Single and paired changes in a minibinder against a SET domain protein-lysine N-methyltransferase

Target sequence: MIKTFVKKSHIHNFGIFAGQDIPVGTRIIEYTGELIDKKEEARREKQNEKIGITYIFDVNDRYSIDAAIGGNNSKYINHSCDPNCDAERFKNRVFLYSNKFIPKGNELTVDYAFDSKEPLEVCHCGSPKCRGFINEI

Starting binder, 92 residues: QLPVSITLTIKELMTFKQYRELAEKFKQWVLDNGYDPKDYLIIATVEPKDKPEDVYLFNLFQDENQVEPPDLTDDDVFEEVTITMTPLSELQ

Backbone model:
């Protein structure tokens, strides 16, 4: 099992960090939580907007995972336009893999890749390769 | 048993070793009072004295992948420790 820890992020709020060196192509952690359909996701997102916190991760056209219940450290993963992790989907499950070597103590990040049809969300990841928005353009 | 919401904030200096002792006592209290940890979000946030921007978050009953941050030692001092216990039913 790959070791991780959670602390305040320089990107946003809290983040998940490497507790050990992680070779490229390593399965790090599953994004665990409650499997919900898109109707339920929409309902929860309205409530989440009121509190400013969401742990919902898109899986496919039918489902998402809400890590508010049953989540692990992965629920704190932040967005970067130049991430060090990829989210891989398999049978309605989501697994985070390293896409490069990750030194111990570095923050883990993924490209959230919000749909371009969703409301635009400005990106503050700080990457030199930042596309300016979390959404795909 | 009725759900409970708890916030315990300690603003007195403590070492990381003392924090771990506090955390273990809190975990034991949860079990001794018959609460099922799976029904609650039980976390601690700890603010280092000399690096308040480096707030750490610990899940007290979870998570098999969680380790102690590699840059902390027993003698590191925290200025504020907050433990919260929130029913998962209240998080939606």
């Amino acid at each position: 099992m790959i070791k991780t820890f959670v602390k305040k992020s320089h990107i946003h709020n809290f983040g998940i960090f490497a507790g050990q060196d992680i070779p490229v192509g390593t399965r790090i952690i599953e994004y665990t939580g409650e499997l919900i359909d898109k109707k339920e996701e929409a309902r929860r997102e309205k409530q989440n907007e009121k509190i400013g916190i969401t742990y919902i991760f898109d899986v496919n056209d039918r489902y998402s995972i809400d890590a508010a219940i049953g989540g692990n450290n992965s629920k704190y993963i932040n967005h970067s336009c130049d991430p060090n992790c990829d989210a891989e989907r398999f049978k309605n499950r989501v697994f985070l893999y390293s896409n490069k070597f990750i030194p111990k103590g570095n923050e883990l990040t993924v490209d959230y890749a919000f749909d371009s049809k969703e409301p635009l969300e400005v990106c503050h990841c700080g990457s030199p390769k930042c596309r300016g928005f979390i959404n795909e353009i | 048993q009725l759900p409970v919401s708890i916030t315990l904030t300690i603003k007195e200096l403590m070492t990381f070793k003392q924090y771990r002792e506090l955390a273990e006592k809190f975990k034991q209290w949860v079990l001794d009072n018959g609460y099922d940890p799976k029904d609650y979000l039980i976390i601690a946030t700890v603010e280092p004295k000399d690096k308040p921007e480096d707030v750490y978050l610990f899940n007290l009953f979870q998570d098999e992948n969680q380790v102690e941050p590699p840059d902390l030692t027993d003698d590191d001092v925290f200025e504020e420790v907050t433990i919260t216990m929130t029913p998962l039913s209240e998080l939606q």

The site centred on a target strand spanning T4 to K8. Binder V55, L57, N65 and V67 made backbone hydrogen bonds along it, while Y56, P69 and P70 gathered around target F5. To one side, binder L88 rested against target I69. All structures and outcomes described here were computed, and none was measured. Each candidate was compared with the current lead, initially the starting binder.

(1) Changing L to F at position 57 gave a candidate predicted to bind worse. In the binder's third strand, L57 hydrogen-bonded through its backbone to target V6 and nestled among V6, F14 and Y76. The candidate could not be placed reliably on the target, suggesting that the rigid ring was too bulky for this hydrophobic patch.

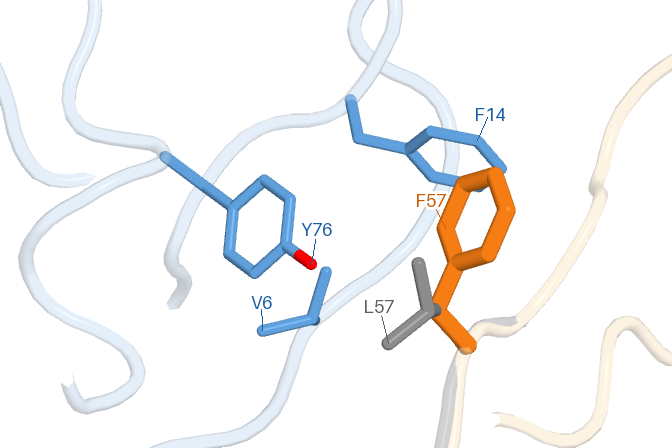
L to F at position 57, laid onto the earlier pose beside target V6, F14 and Y76, with the old side chain gray, the new one orange and target residues blue. Each close-up shows one of several predicted models, with close polar atoms joined by dashes; the text counts only contacts that most of the models share.

(2) With P to S at loop position 69, predicted binding was about the same. Proline had lain against target F5, whereas serine only grazed T4, and the pose shifted. Binder N65 and V67 lost their backbone bonds to target T4, and N65 left M1. A new salt bridge from binder D71 to target K104 may have compensated.

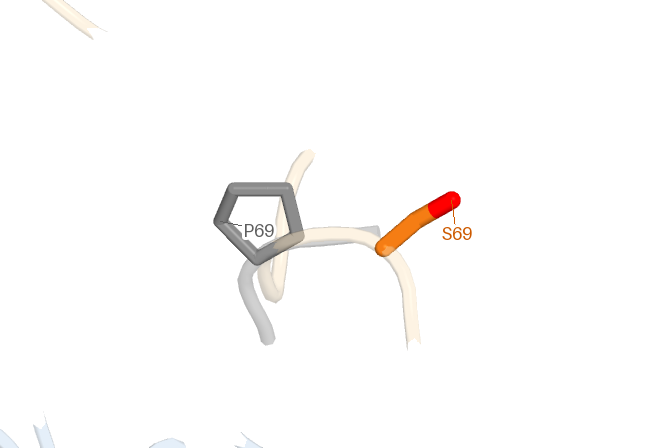
P to S at position 69, with the old binder laid onto the new pose.

(3) L to F at position 41, together with Q to L at position 62, was predicted to worsen binding. L41, in the second strand, had only brushed target K75, and Q62, in a loop, had brushed G71. No dependable pose emerged, and the effects of the two changes could not be separated.

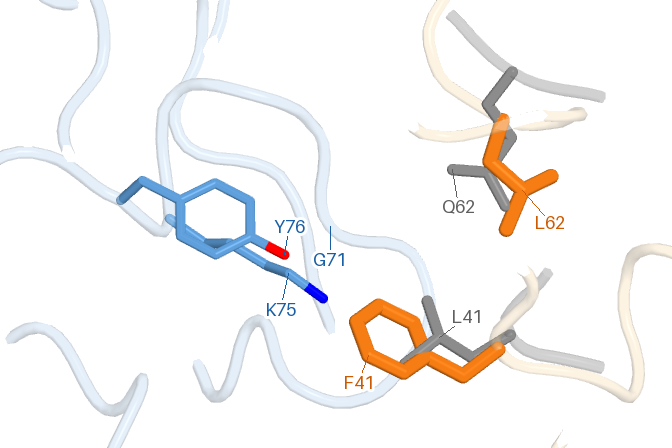
L to F at position 41 and Q to L at position 62, with target G71, K75 and Y76.

(4) Q to N at position 92, the binder's C-terminus, left predicted binding essentially unchanged. Glutamine had lightly touched target R44, Q47 and I69, and the shorter amide still skimmed R44 and I69. Neither appeared to contribute much.

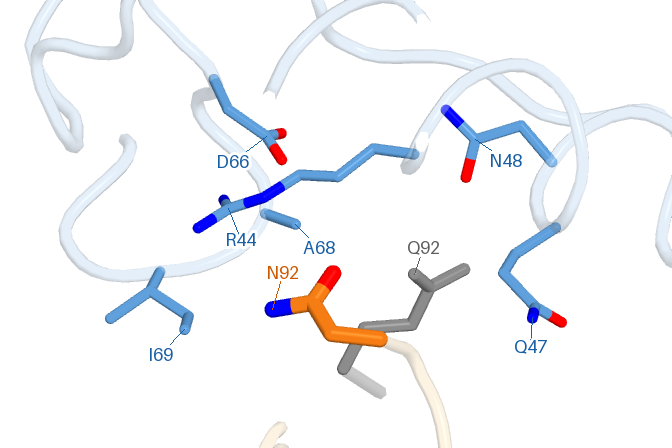
Q to N at position 92, with target R44, Q47 and I69 among the residues drawn.

(5) The candidate with L to E at position 41 was predicted to bind better. Leucine's marginal contact with target K75 became a salt bridge, and pairing this helix lysine with a carboxylate probably explained the gain. This candidate became the current lead.

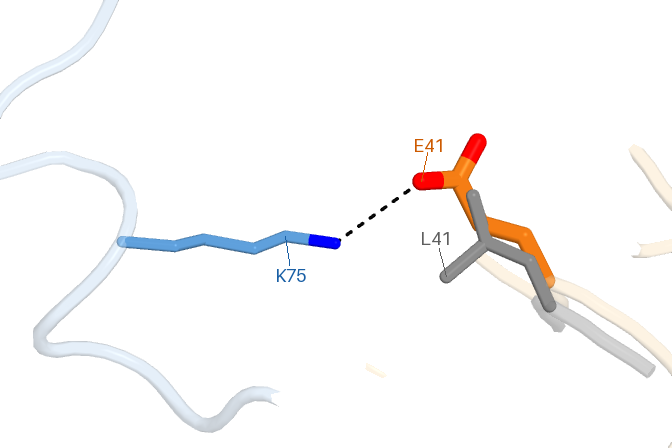
L to E at position 41, with target K75.

(6) V to I at loop position 55 made little difference to predicted binding. Both residues bonded through the backbone to target K8 and leaned on F14. The extra carbon found no new partner, and valine was retained.

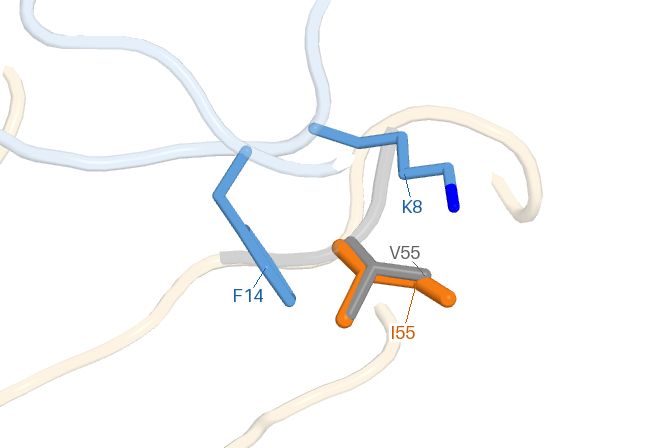
V to I at position 55, with target K8 and F14.

(7) L to F at position 57, now alongside E41, was predicted to bind far worse. Leucine's fit against target V6, F14 and Y76 again gave way to an uncertain pose. The added salt bridge evidently could not offset the change.

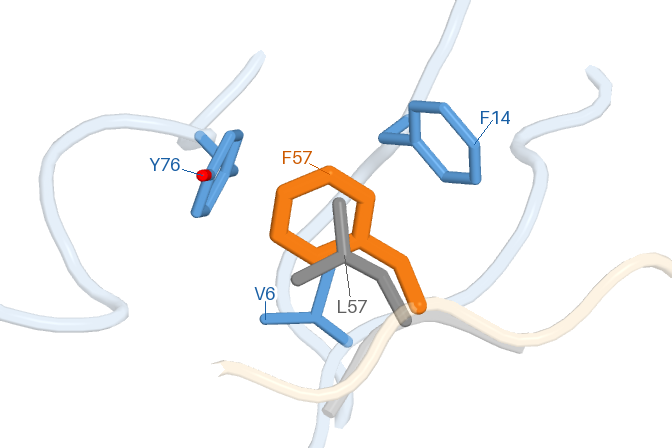
L to F at position 57, with target V6, F14 and Y76.

(8) Combining E to A at position 41 with Q to E at position 66 gave worse predicted binding. Alanine lost the salt bridge to target K75. In the loop, E66 settled against target N73, which glutamine had only skimmed along with T4. The lost charge pair was the likelier cause, given candidate 5, although neither change was tested alone.

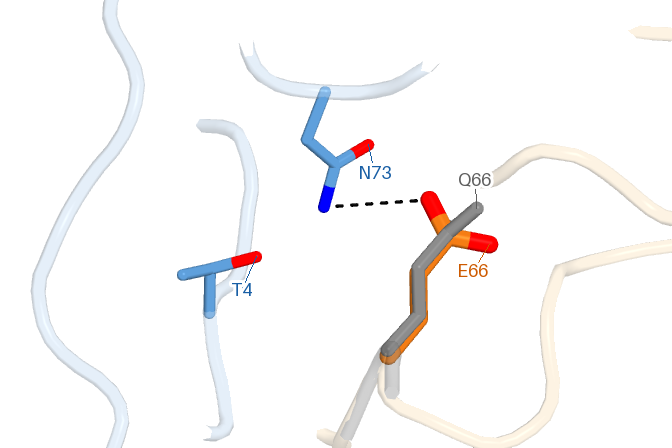
Q to E at position 66, with target T4 and N73.

(9) A candidate carrying L to V at position 57 and N to D at position 65 was predicted to bind far worse. Loop residue N65 had touched target M1 and bonded through its backbone to T4, while L57 had occupied the V6, F14 and Y76 patch. No reliable pose remained. Valine may have been too short for that patch, but aspartate could also have been responsible.

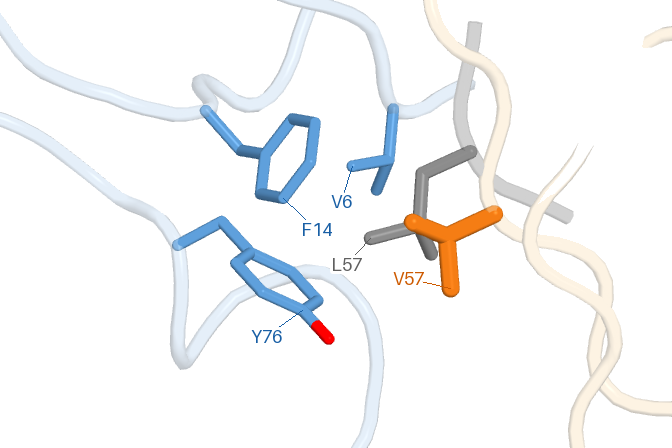
L to V at position 57, with target V6, F14 and Y76.

(10) D to T at position 76 and Q to F at position 92 together gave far better predicted binding. Binder position 76, in a loop, made no lasting target contact before or after. Q92 had rested on target I69 alone, whereas F92 lay against R44, D66 and I69. A ring can cover both an aliphatic side chain and the flat end of an arginine, which plausibly helped, though its share was not isolated. Both changes entered the current lead.

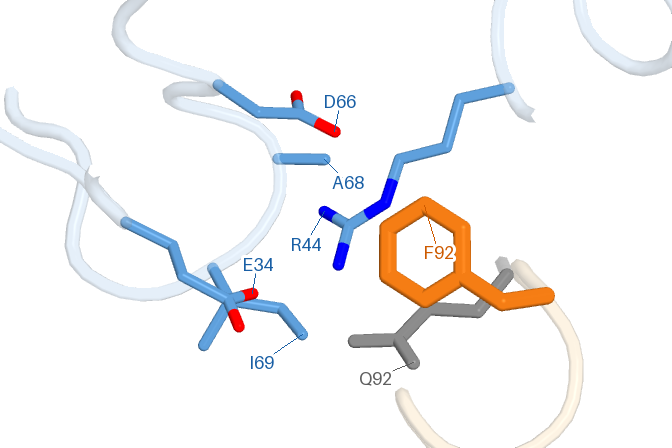
Q to F at position 92, with target R44, D66 and I69 among the residues drawn.

(11) Predicted binding was worse with L to R at position 13 and V to P at position 55. Loop position 13 had no stable target contact in either form. Proline kept valine's backbone bond to target K8 and its contact with F14, and added packing on K8. The contacts did not explain the decline.

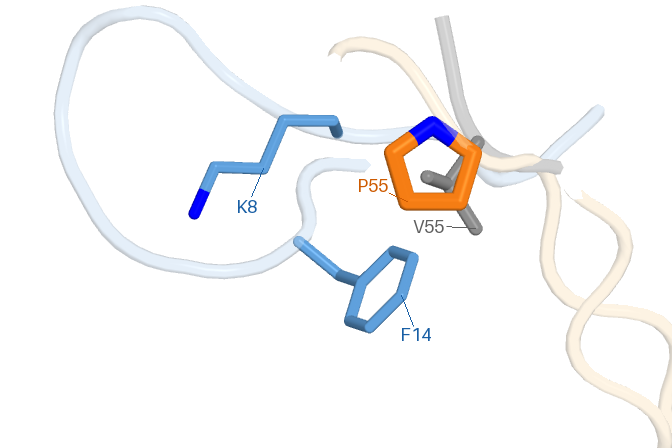
V to P at position 55, with target K8 and F14.

(12) L to F at position 57, in the lead containing T76 and F92, was predicted to bind far worse. Where leucine had sat among target V6, F14 and Y76, phenylalanine once more yielded no trustworthy pose. The same direction in three backgrounds pointed to a local problem of shape.

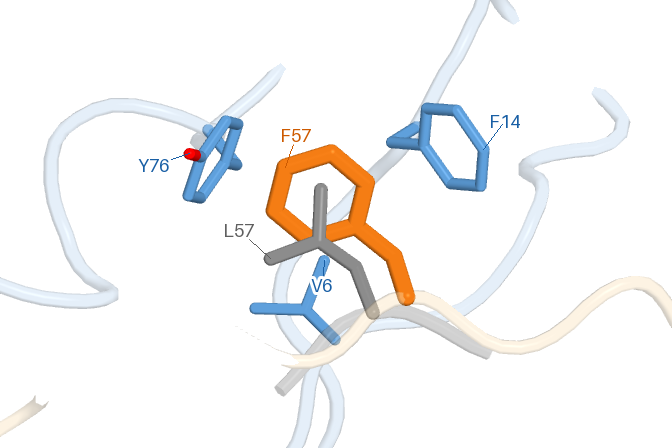
L to F at position 57, with target V6, F14 and Y76.

(13) After E to Q at loop position 64, the binder was predicted to bind better. Glutamate had packed against target M1, while glutamine scarcely reached it, so the contacts did not account for the gain. Removing a charge from this acidic loop may have helped. Q64 was carried into the current lead.

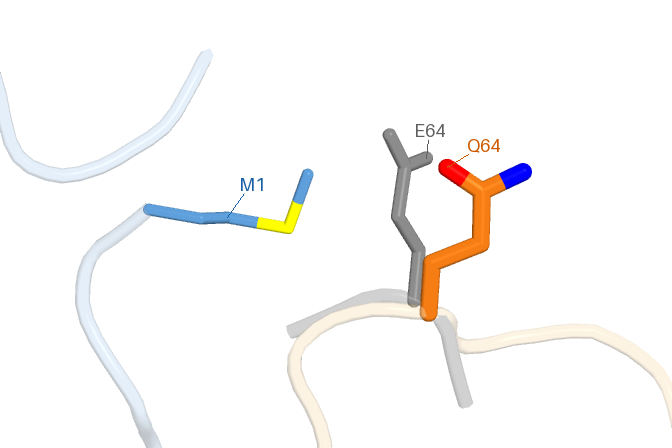
E to Q at position 64, with target M1.

(14) V to W at loop position 67 was predicted to make binding worse. Tryptophan kept valine's contact with target K3 and reached M1, but lost the backbone bond to T4. Binder Q62 gained contact with target N72, yet hydrogen bonds were lost from binder N65 to target T4, and from binder N59 and D63 to target N73. The large ring appeared to displace the loop.

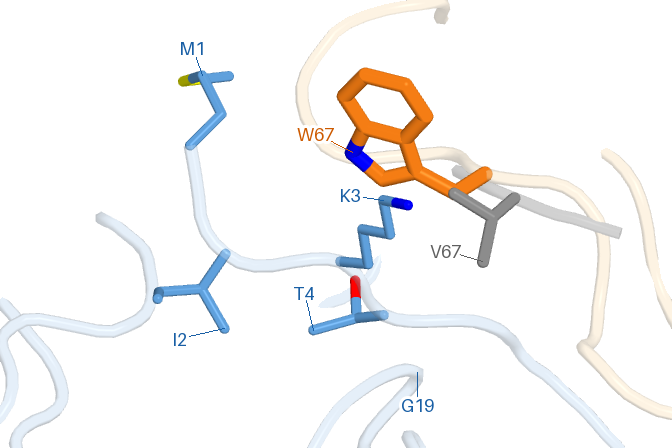
V to W at position 67, with target M1, I2, K3, T4 and G19.

(15) The candidate with Q to K at position 62 was predicted to bind far worse. Glutamine had no persistent contact in the current lead, whereas lysine hydrogen-bonded to the backbone of target G71, and binder V67 gained packing on T4. However, the same N59, D63 and N65 bonds were lost as in candidate 14. One new bond seemed a poor exchange for that network.

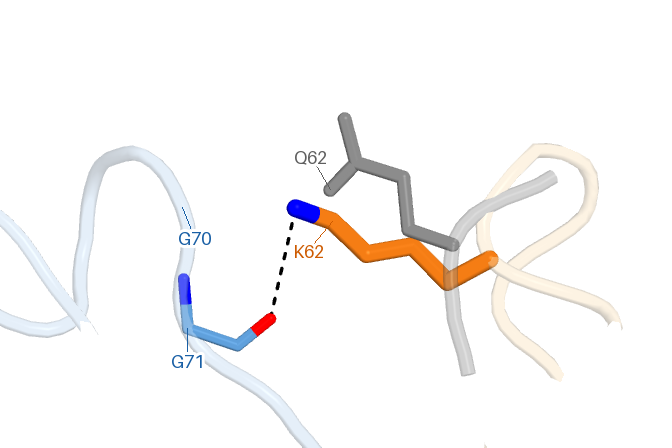
Q to K at position 62, with target G70 and G71.

(16) D to H at loop position 63 gave far worse predicted binding. Aspartate had packed against target N72 and N73 and hydrogen-bonded to both the backbone and side chain of N73. Histidine held none of these contacts. Binder N59 also lost its bond to N73, although N65 gained a hydrogen bond from its backbone to target T4. The ring probably could not replace a compact carboxylate.

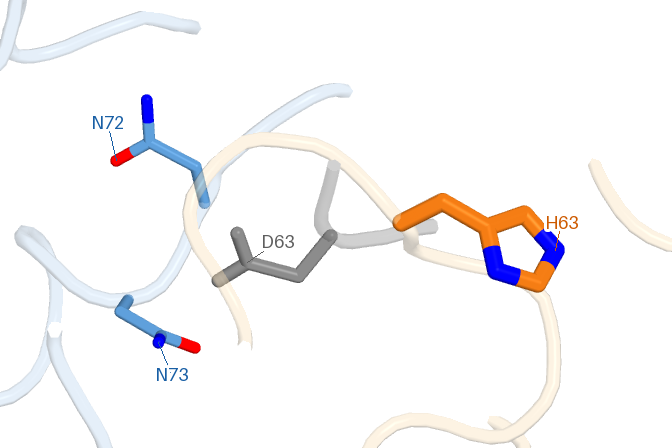
D to H at position 63, with target N72 and N73.

(17) D to N at position 63 was predicted to bind far worse. Despite its similar size, asparagine kept no stable contact with target N72 or N73. With the histidine result, this suggested a need for aspartate's negative charge or its two accepting oxygens.

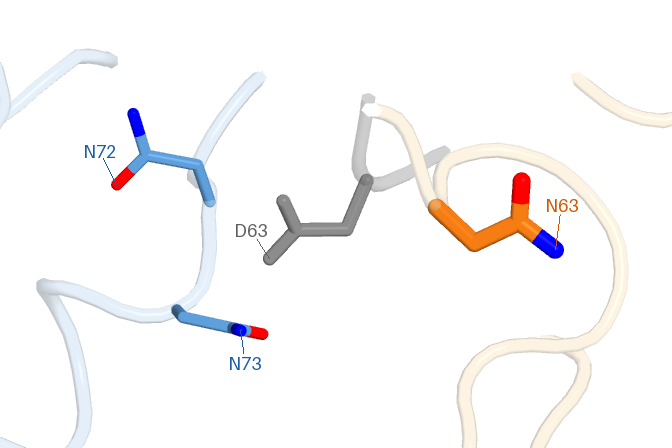
D to N at position 63, with target N72 and N73.

(18) With E to I at position 47, in the second strand, predicted binding stayed about level. Neither side chain engaged the target consistently, and the change was not kept.

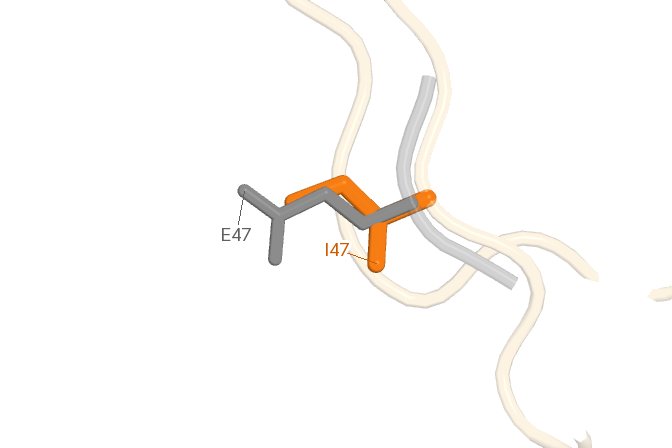
E to I at position 47.

The best design was candidate 13, which carried E41, Q64, T76 and F92. It was predicted to bind far better than the starting binder, with a confidently modelled interface.

Final sequence: QLPVSITLTIKELMTFKQYRELAEKFKQWVLDNGYDPKDYEIIATVEPKDKPEDVYLFNLFQDQNQVEPPDLTDDTVFEEVTITMTPLSELF

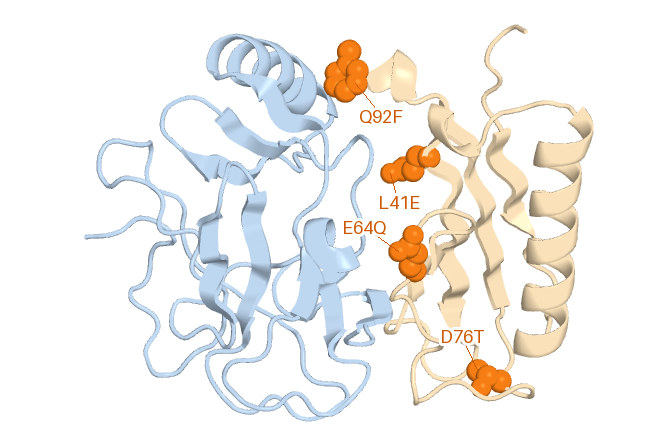
The final complex, with the target pale blue, the binder pale orange and the side chains that differ from the start as orange spheres.

Against this target, the predictions favored backbone pairing with target T4, V6 and K8, supplied by binder N65, V67, L57 and V55. Position 57 suited leucine, position 55 accepted valine or isoleucine, and position 67 preferred valine to tryptophan. Binder Y56, P69 and P70 covered target F5, though serine was tolerated at 69 in a shifted pose.

Around this core, the predictions favored aspartate at binder position 63, joining N59 on target N73, and glutamate at 41 opposite target K75. Binder D54 formed another salt bridge, with target K7. At the C-terminus, hydrophobic L88, L91 and F92 covered target R44, A68 and I69 between them, with F92 favored in combination with T76. Neutral glutamine was preferred to glutamate at 64.

The predictions argued against phenylalanine at 57, tryptophan at 67, lysine at 62, and histidine or asparagine at 63. New contacts did not pay when they came at the cost of the hydrogen bonds to both target T4 and N73.